# Designing a minibinder against a flavohemoprotein domain

The target was the FAD-binding FR-type domain of flavohemoprotein from Deinococcus radiodurans.

Target sequence: RDFRPFRVARKVAESRVITSFVLEPVGGGALPAYQPGQYLSLKVKVPGQERWQIRQYSLSDAPSPDHYRISVKREGGGLVSEYLHGAVQEGDELLVHVPAGDFVLQ

Starting binder sequence: MPKYTPEEFVRKIIAEELDAEEIFEAFLVFPKSPQAKELIAVARDALENNPSLSGDIREQLRNQADVLERQQ

A model of the two together, with the target as the first chain:
């Protein structure tokens, strides 16, 4: 499985430190089903940095066939979270790996 | 089975011995592993005991610990 381009369909400030990103696949198509407690991975190259970065984020919405939603907490000195919060806008593309992890039964 | 023990994995992240894809692939198996709770503890201890870690390493470790905690 590869990282695929997703477009930021919505960027929603939930609080001073938490921003949600609604991600839709570039080129469309149905997304694989996912379960509560799963996470996705983002792959980004922050401008001015040499190395690619990958971070995992828990999915924050009920399962959807056409988008993912993640909540990103901005951390002081956090390279990726500050980039996502401050520079990434609606319409921009991010590389996304489909959800992974176990679901939790209660 | 995880490719690295939790201690080896965290040490390699801190030492920058792994690139982003290597970290990603090594991490994929931990949520399903009995070592997940140990990885959380090792990552949290590293964050607490190493105040000079770069911001990108700190963020990587914290994100992984946070994700794993929600899966436990």
């Amino acid at each position: 499985r590869d990282f695929r381009p997703f477009r930021v369909a919505r960027k929603v400030a939930e609080s001073r430190v938490i921003t949600s990103f609604v991600l839709e696949p570039v080129g469309g198509g149905a997304l694989p089903a996912y379960q509560p407690g799963q996470y996705l991975s983002l792959k980004v190259k922050v401008p001015g940095q040499e190395r690619w970065q990958i971070r995992q984020y828990s999915l924050s919405d009920a399962p959807s066939p056409d988008h993912y939603r993640i909540s990103v907490k901005r951390e002081g000195g956090g390279l990726v979270s500050e980039y996502l919060h401050g520079a990434v806008q609606e319409g921009d593309e991010l590389l996304v790996h489909v959800p992974a992890g176990d679901f939790v039964l209660q | 089975m995880p490719k690295y023990t939790p201690e080896e994995f965290v040490r390699k992240i801190i030492a920058e011995e792994l690139d982003a894809e290597e970290i990603f692939e090594a991490f994929l198996v931990f949520p399903k592993s009995p070592q997940a709770k140990e990885l959380i503890a090792v990552a949290r201890d590293a964050l607490e005991n190493n105040p000079s870690l770069s911001g990108d390493i700190r963020e990587q470790l914290r994100n992984q610990a946070d994700v794993l905690e929600r899966q436990q």

All structures and outcomes here were predicted computationally, and none was tested by experiment.

## 1. D19Q and F24I

The binder's loop residue Asp19 grazed target Arg51, while Phe24, in helix 2, rested against target Phe3, Ser41, Ile54 and His97. I'd call D19Q with F24I a loser for predicted binding. Gln19 made no lasting contact, and Ile24 reached only Phe3 and His97. Losing the broad ring may have mattered, although neither substitution was tested alone.

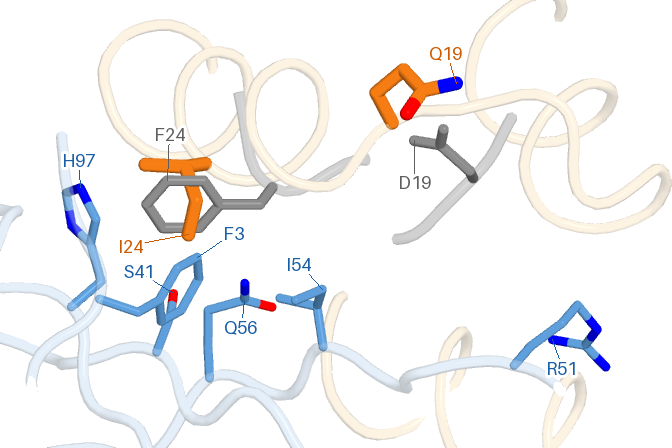
F24I and D19Q (old side chains gray, new orange) with target Phe3, Ser41, Arg51, Ile54 and His97 (blue). Here and below, any dashes link polar atoms that lie close in one sampled model; only those that persist from model to model count as bonds in the text.

## 2. A20T

Binder Ala20, in helix 2, sat against target Trp52, Gln53 and Ile54. My guess from the prediction is that A20T strengthened binding. Threonine kept those neighbors and reached target Lys43, suggesting room for a slightly larger side chain. This variant became the parent, the design on which further substitutions were made.

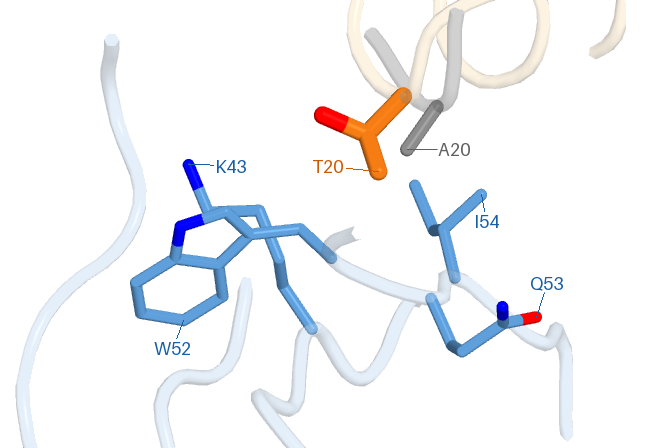
A20T with target Lys43, Trp52, Gln53 and Ile54.

## 3. E16K

The binder's loop residue Glu16 only brushed target Arg51 in this parent. The E16K variant was predicted to bind about equally well. Lysine was just as peripheral, probably explaining why reversing the charge mattered little. The parent was kept.

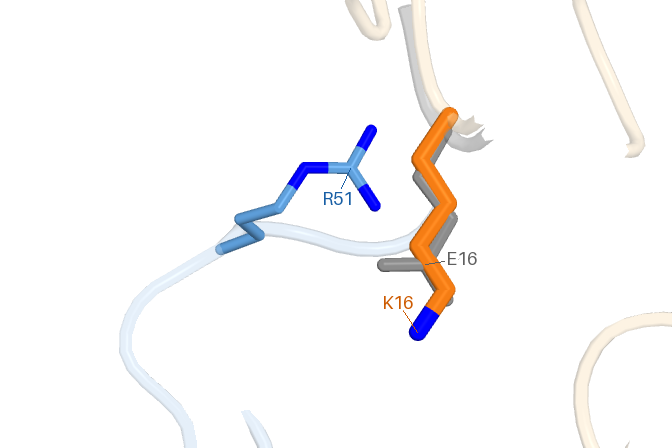
E16K beside target Arg51.

## 4. T20A, V29A and P31E

In binder helix 2, Thr20 touched target Lys43 and Trp52 through Ile54, Val29 had no stable partner, and Pro31 grazed target Tyr39. The binder was changed by T20A, V29A and P31E. What followed was enhanced predicted binding, and all three were carried forward.

Ala20 gave up Lys43 and Ala29 stayed out of contact. Glu31, however, hydrogen-bonded to Tyr39 and lay against target Gly101, while binder Leu28 also met Tyr39. Better engagement of this tyrosine is a plausible cause, as is removing a proline from a helix, but the credit cannot be divided.

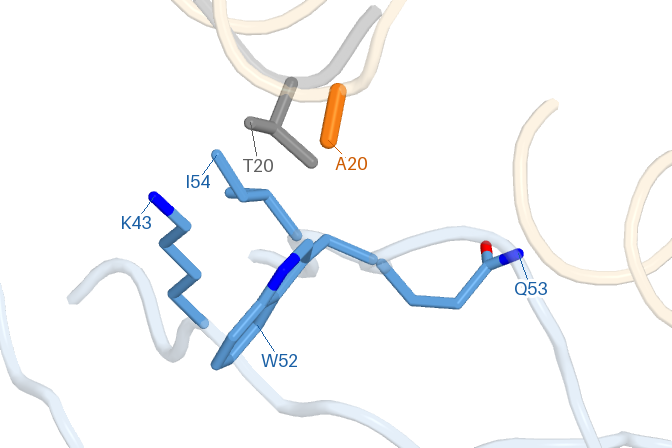
T20A with target Lys43, Trp52, Gln53 and Ile54.

## 5. A20V, F24Y and Q71M

Binder Ala20 and Phe24 flanked target Ile54, while Gln71, in helix 4, touched target Tyr39 and hydrogen-bonded to the backbones of Gly37 and Asp102. According to the prediction, A20V, F24Y and Q71M made the binder worse at holding the target. Val20 added target Lys43, and Tyr24 bonded to target His97 but left Phe3. Methionine could not replace glutamine's hydrogen bonds, one possible cost among several.

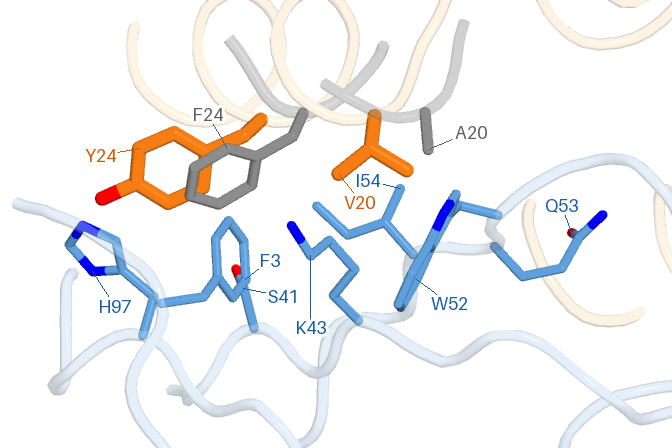
F24Y and A20V with target Phe3, Lys43, Ile54 and His97.

## 6. V67N

Binder Val67, in helix 4, nestled against target Tyr39 and Gln56. I'd call V67N a loser for modelled binding. Asparagine gained a hydrogen bond to the Gln56 backbone but lost Tyr39. A polar group must shed water to enter an interface, so the new bond probably did not repay the lost nonpolar packing.

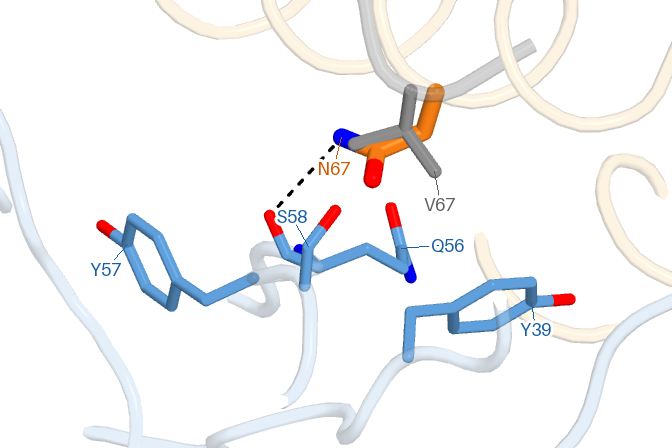
V67N with target Tyr39, Gln56, Tyr57 and Ser58.

## 7. Q60N and V67N

In binder helix 4, Gln60 hydrogen-bonded to target Arg55 and the Ile54 backbone, and Val67 touched target Tyr39 and Gln56. My guess from the modelling is that Q60N with V67N weakened binding. The shorter Asn60 still touched Arg55 but lost both bonds. Asn67 again left Tyr39, which could by itself account for the decline.

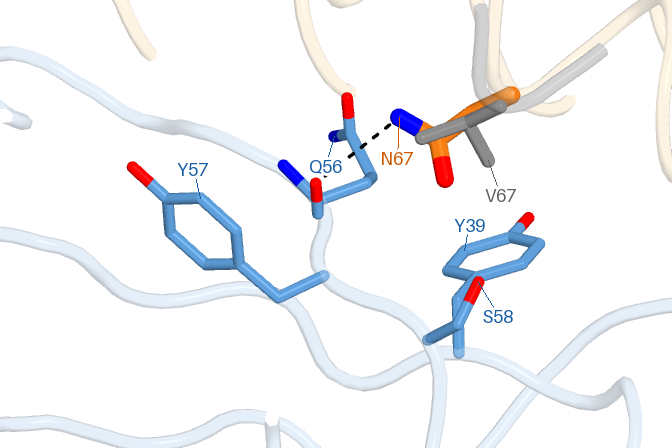
V67N near target Tyr39 and Gln56 through Ser58.

## 8. E59I, N63W and Q64S

Binder Glu59, in helix 4, formed a salt bridge with target Arg55 and hydrogen bonds to the Ser81 side chain and the backbone from Leu79 to Ser81. Binder Asn63 bonded to the backbone of target Gln56, a residue that binder Gln64 only skimmed. The E59I, N63W and Q64S variant was expected to bind far worse.

Ile59 made only glancing contacts, Trp63 leaned on Gln56 without the bond, and Ser64 had no regular partner. Dismantling this polar network was the likely cause, since isoleucine's side chain cannot accept hydrogen bonds as a carboxylate does.

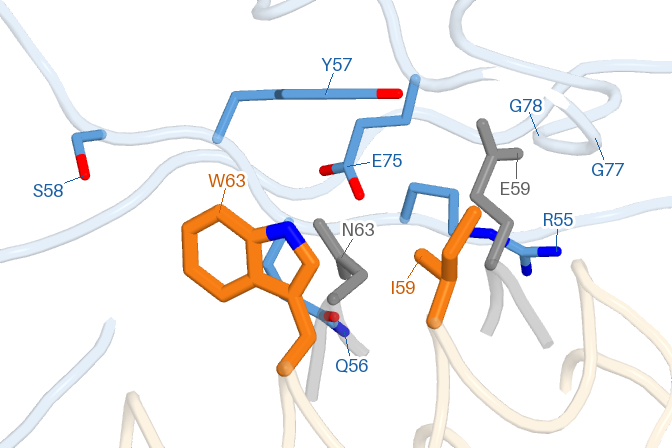
E59I and N63W with target Arg55, Gln56, Glu75 and Gly78.

## 9. D19S and V67N

Binder Asp19 lightly touched target Arg51, and Val67 lay against target Tyr39 and Gln56. The binder received D19S and V67N. What followed was a large predicted impairment. Ser19 still grazed Arg51, and Asn67 behaved as before. The contacts did not explain why this fared worse than V67N alone.

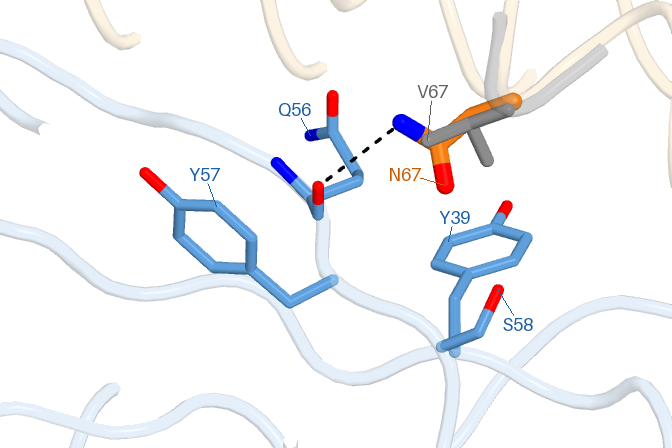
V67N beside target Tyr39, Gln56, Tyr57 and Ser58.

## 10. F27K and A41E

Binder Phe27, in helix 2, pressed against target Tyr39 and Gln56, whereas Ala41, in helix 3, had no consistent contact. According to the prediction, F27K with A41E loosened the binder's hold. Lys27 hydrogen-bonded to Tyr39, but the ring's packing disappeared and binder Leu28 also left that tyrosine. With Glu41 still outside the interface, lost packing seems the likelier cause.

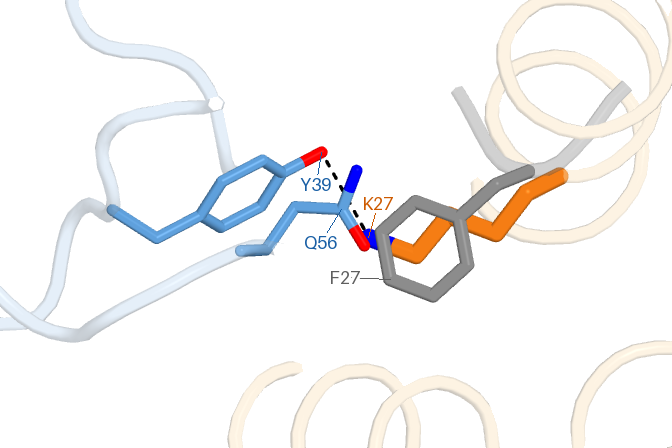
F27K with target Tyr39 and Gln56.

## 11. E31K and N63Q

Binder Glu31 hydrogen-bonded to target Tyr39, and binder Asn63 to the target's Gln56 backbone. I'd call E31K with N63Q a heavy loser for predicted binding. Gln63 preserved its bond, but Lys31 merely touched Tyr39, and binder Gln71 lost its hold on target Tyr39 and Asp102. The damage may therefore have centered on the tyrosine's surroundings.

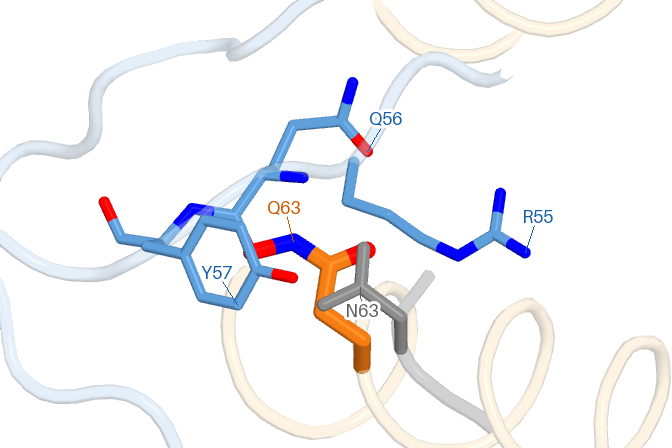
N63Q with target Arg55, Gln56 and Tyr57.

## 12. F24T

Binder Phe24 spanned target Phe3, Ser41, Ile54 and His97. My guess from the computed result is that F24T greatly weakened binding. Threonine, like isoleucine earlier, reached only Phe3 and His97, and binder Glu31 lost its bond to target Tyr39. This lone substitution suggests that a short, branched side chain cannot cover the patch.

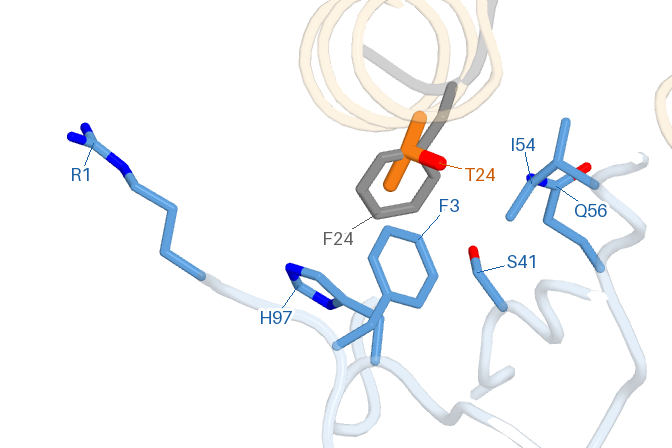
F24T with target Phe3, Ser41, Ile54 and His97.

## 13. A20L

Binder Ala20 fitted against target Trp52, Gln53 and Ile54. The A20L variant was predicted to bind far worse. Leucine reached target Lys43 but lost Gln53, and binder Glu21 lost its salt bridge to Lys43. Given that threonine had helped, the site probably accepts a little extra volume, while leucine crowds it.

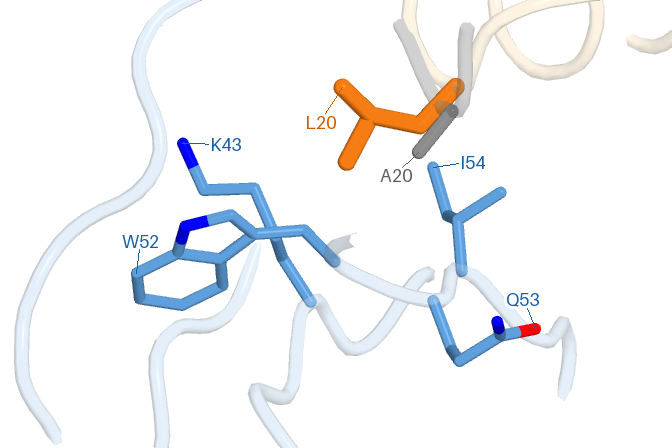
A20L with target Lys43, Trp52, Gln53 and Ile54.

## 14. E21N, E59D and N63S

Binder Glu21, in helix 2, paired with target Lys43, Glu59 with target Arg55, and Asn63 with the target's Gln56 backbone. E21N, E59D and N63S shortened all three side chains. What followed was severely impaired predicted binding. Asn21 and Ser63 made only faint contact, and Asp59 still bonded to target Ser81 but lost Arg55. Reach appears to matter as well as polarity, though the individual effects were not separated.

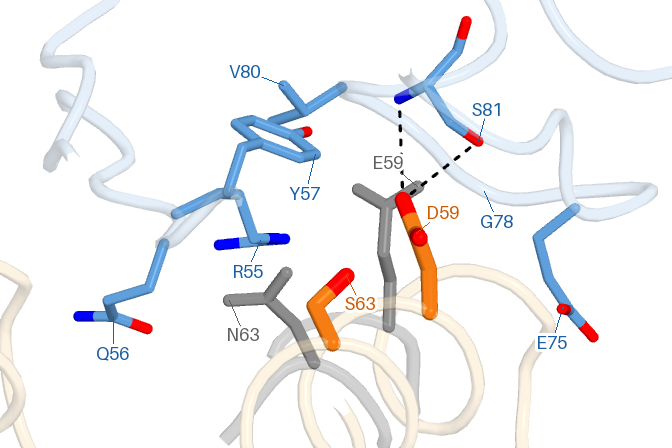
E59D and N63S with target Arg55, Gln56, Glu75 and Ser81.

## 15. E59W and Q60W

Binder Glu59 and Gln60 both made polar contacts with target Arg55 and the target backbone. According to the prediction, E59W with Q60W made the binder much worse at holding the target. Both tryptophans lay against Arg55, but the original residues' hydrogen bonds and salt bridge vanished. Bulk apparently could not replace them, even with binder Asp56 now pairing with Arg55.

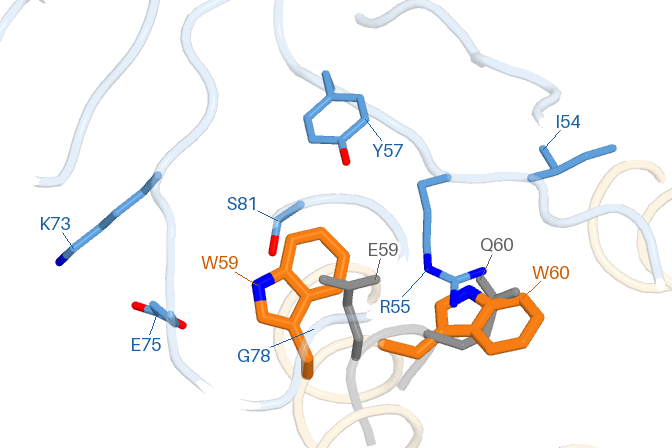
E59W and Q60W with target Ile54, Arg55, Tyr57 and Ser81.

## 16. E16K and Q60N

Binder Glu16 skimmed target Arg51, while Gln60 hydrogen-bonded to target Ile54 and Arg55. I'd call E16K with Q60N a winner for predicted binding, and both entered the parent. Lys16 stayed peripheral, Asn60 touched Arg55 without those bonds, and binder Arg62 gained packing against target Glu75. These contacts do not readily explain the gain, and neither substitution had produced an improved variant in its earlier setting.

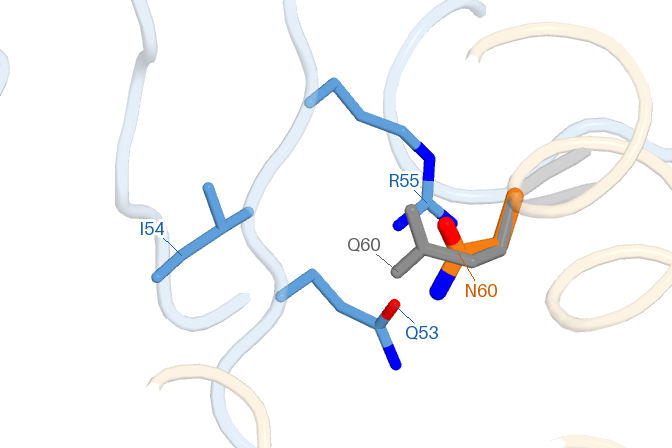
Q60N with target Gln53, Ile54 and Arg55.

## 17. E31F, D56V and V67S

Binder Glu31 and Val67 both engaged target Tyr39. Asp56, in helix 4, touched target Leu79 and bonded through its own backbone to target Arg55. My guess from the prediction is that E31F, D56V and V67S sharply weakened binding. Phe31 and Val56 retained packing without the hydrogen bonds, while Ser67 left Tyr39 and scarcely reached target Gln56. Several losses probably added up.

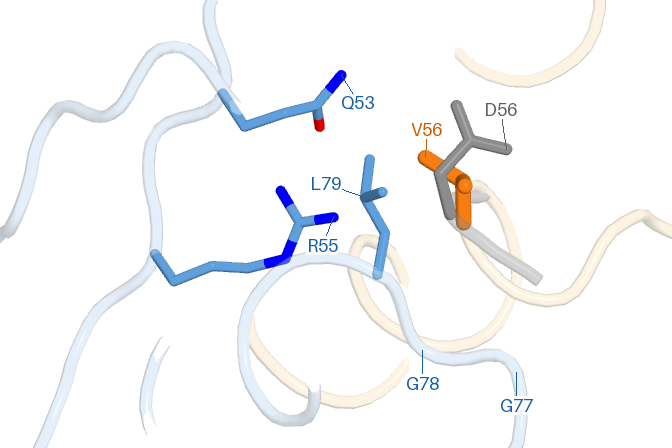
D56V with target Arg55, Gly77, Gly78 and Leu79.

## 18. Q71F

Binder Gln71 hydrogen-bonded to the target backbone at Gly37 and Asp102 and touched Tyr39 and Gly101. The Q71F variant was computed to bind worse. Phenylalanine spread across target Tyr39, Gly101, Asp102 and Phe103 but, like methionine earlier, made neither bond. The amide's bonds seem more valuable here than wider packing.

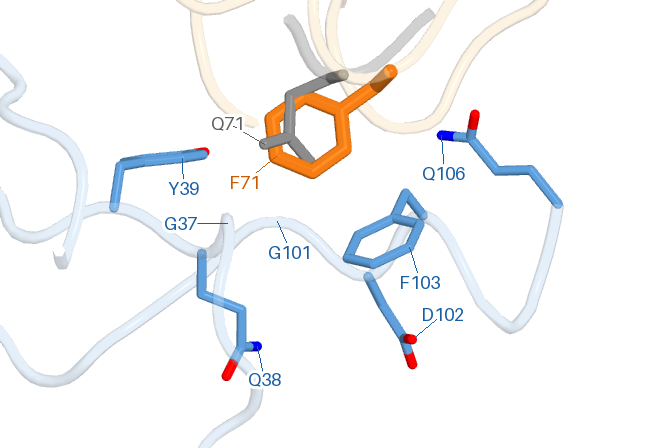
Q71F with target Gly37, Tyr39, Gly101, Asp102 and Phe103.

## What the target wants from a binder

The best design was variant 16, which carried E16K, V29A, P31E and Q60N. It was predicted to bind far better than the starting design, with a confidently modelled interface.

Final binder sequence: MPKYTPEEFVRKIIAKELDAEEIFEAFLAFEKSPQAKELIAVARDALENNPSLSGDIRENLRNQADVLERQQ

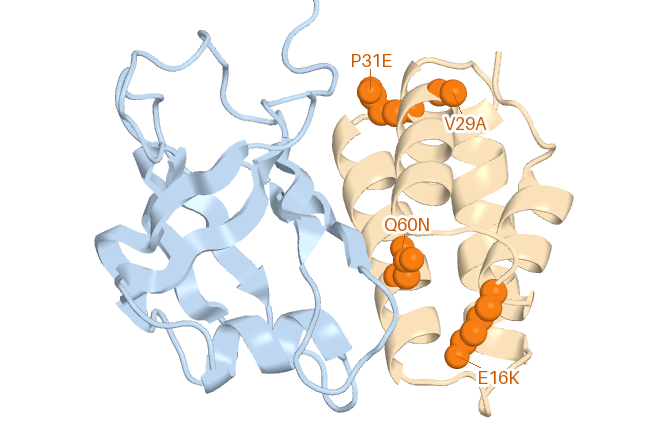
The final complex, with the target pale blue, the binder pale orange and side chains that differ from the start as orange spheres.

On binder helix 2, the predictions favor a small residue at position 20, beside a Glu21 that pairs with target Lys43. Threonine beat alanine there when compared directly, although the best design carried alanine. They also favor phenylalanine at position 24 to cover target Phe3, Ser41, Ile54 and His97. Around target Tyr39, the preferred arrangement combines nonpolar binder residues Phe27, Leu28 and Val67 with a hydrogen bond from Glu31.

On binder helix 4, the predictions favor polar side chains of suitable length: Glu59 for target Arg55, Val80 and Ser81, Asn63 for the target's Gln56 backbone, and Gln71 for the target backbone at Gly37 and Asp102. Support for binder positions 21, 27, 31, 59 and 63 came only from combined substitutions, and Leu28 was never varied.

The predictions argue against leucine's bulk at binder position 20, shrinking the ring at 24, making 67 polar, and trading the hydrogen bonds at 59 or 71 for hydrophobic surface.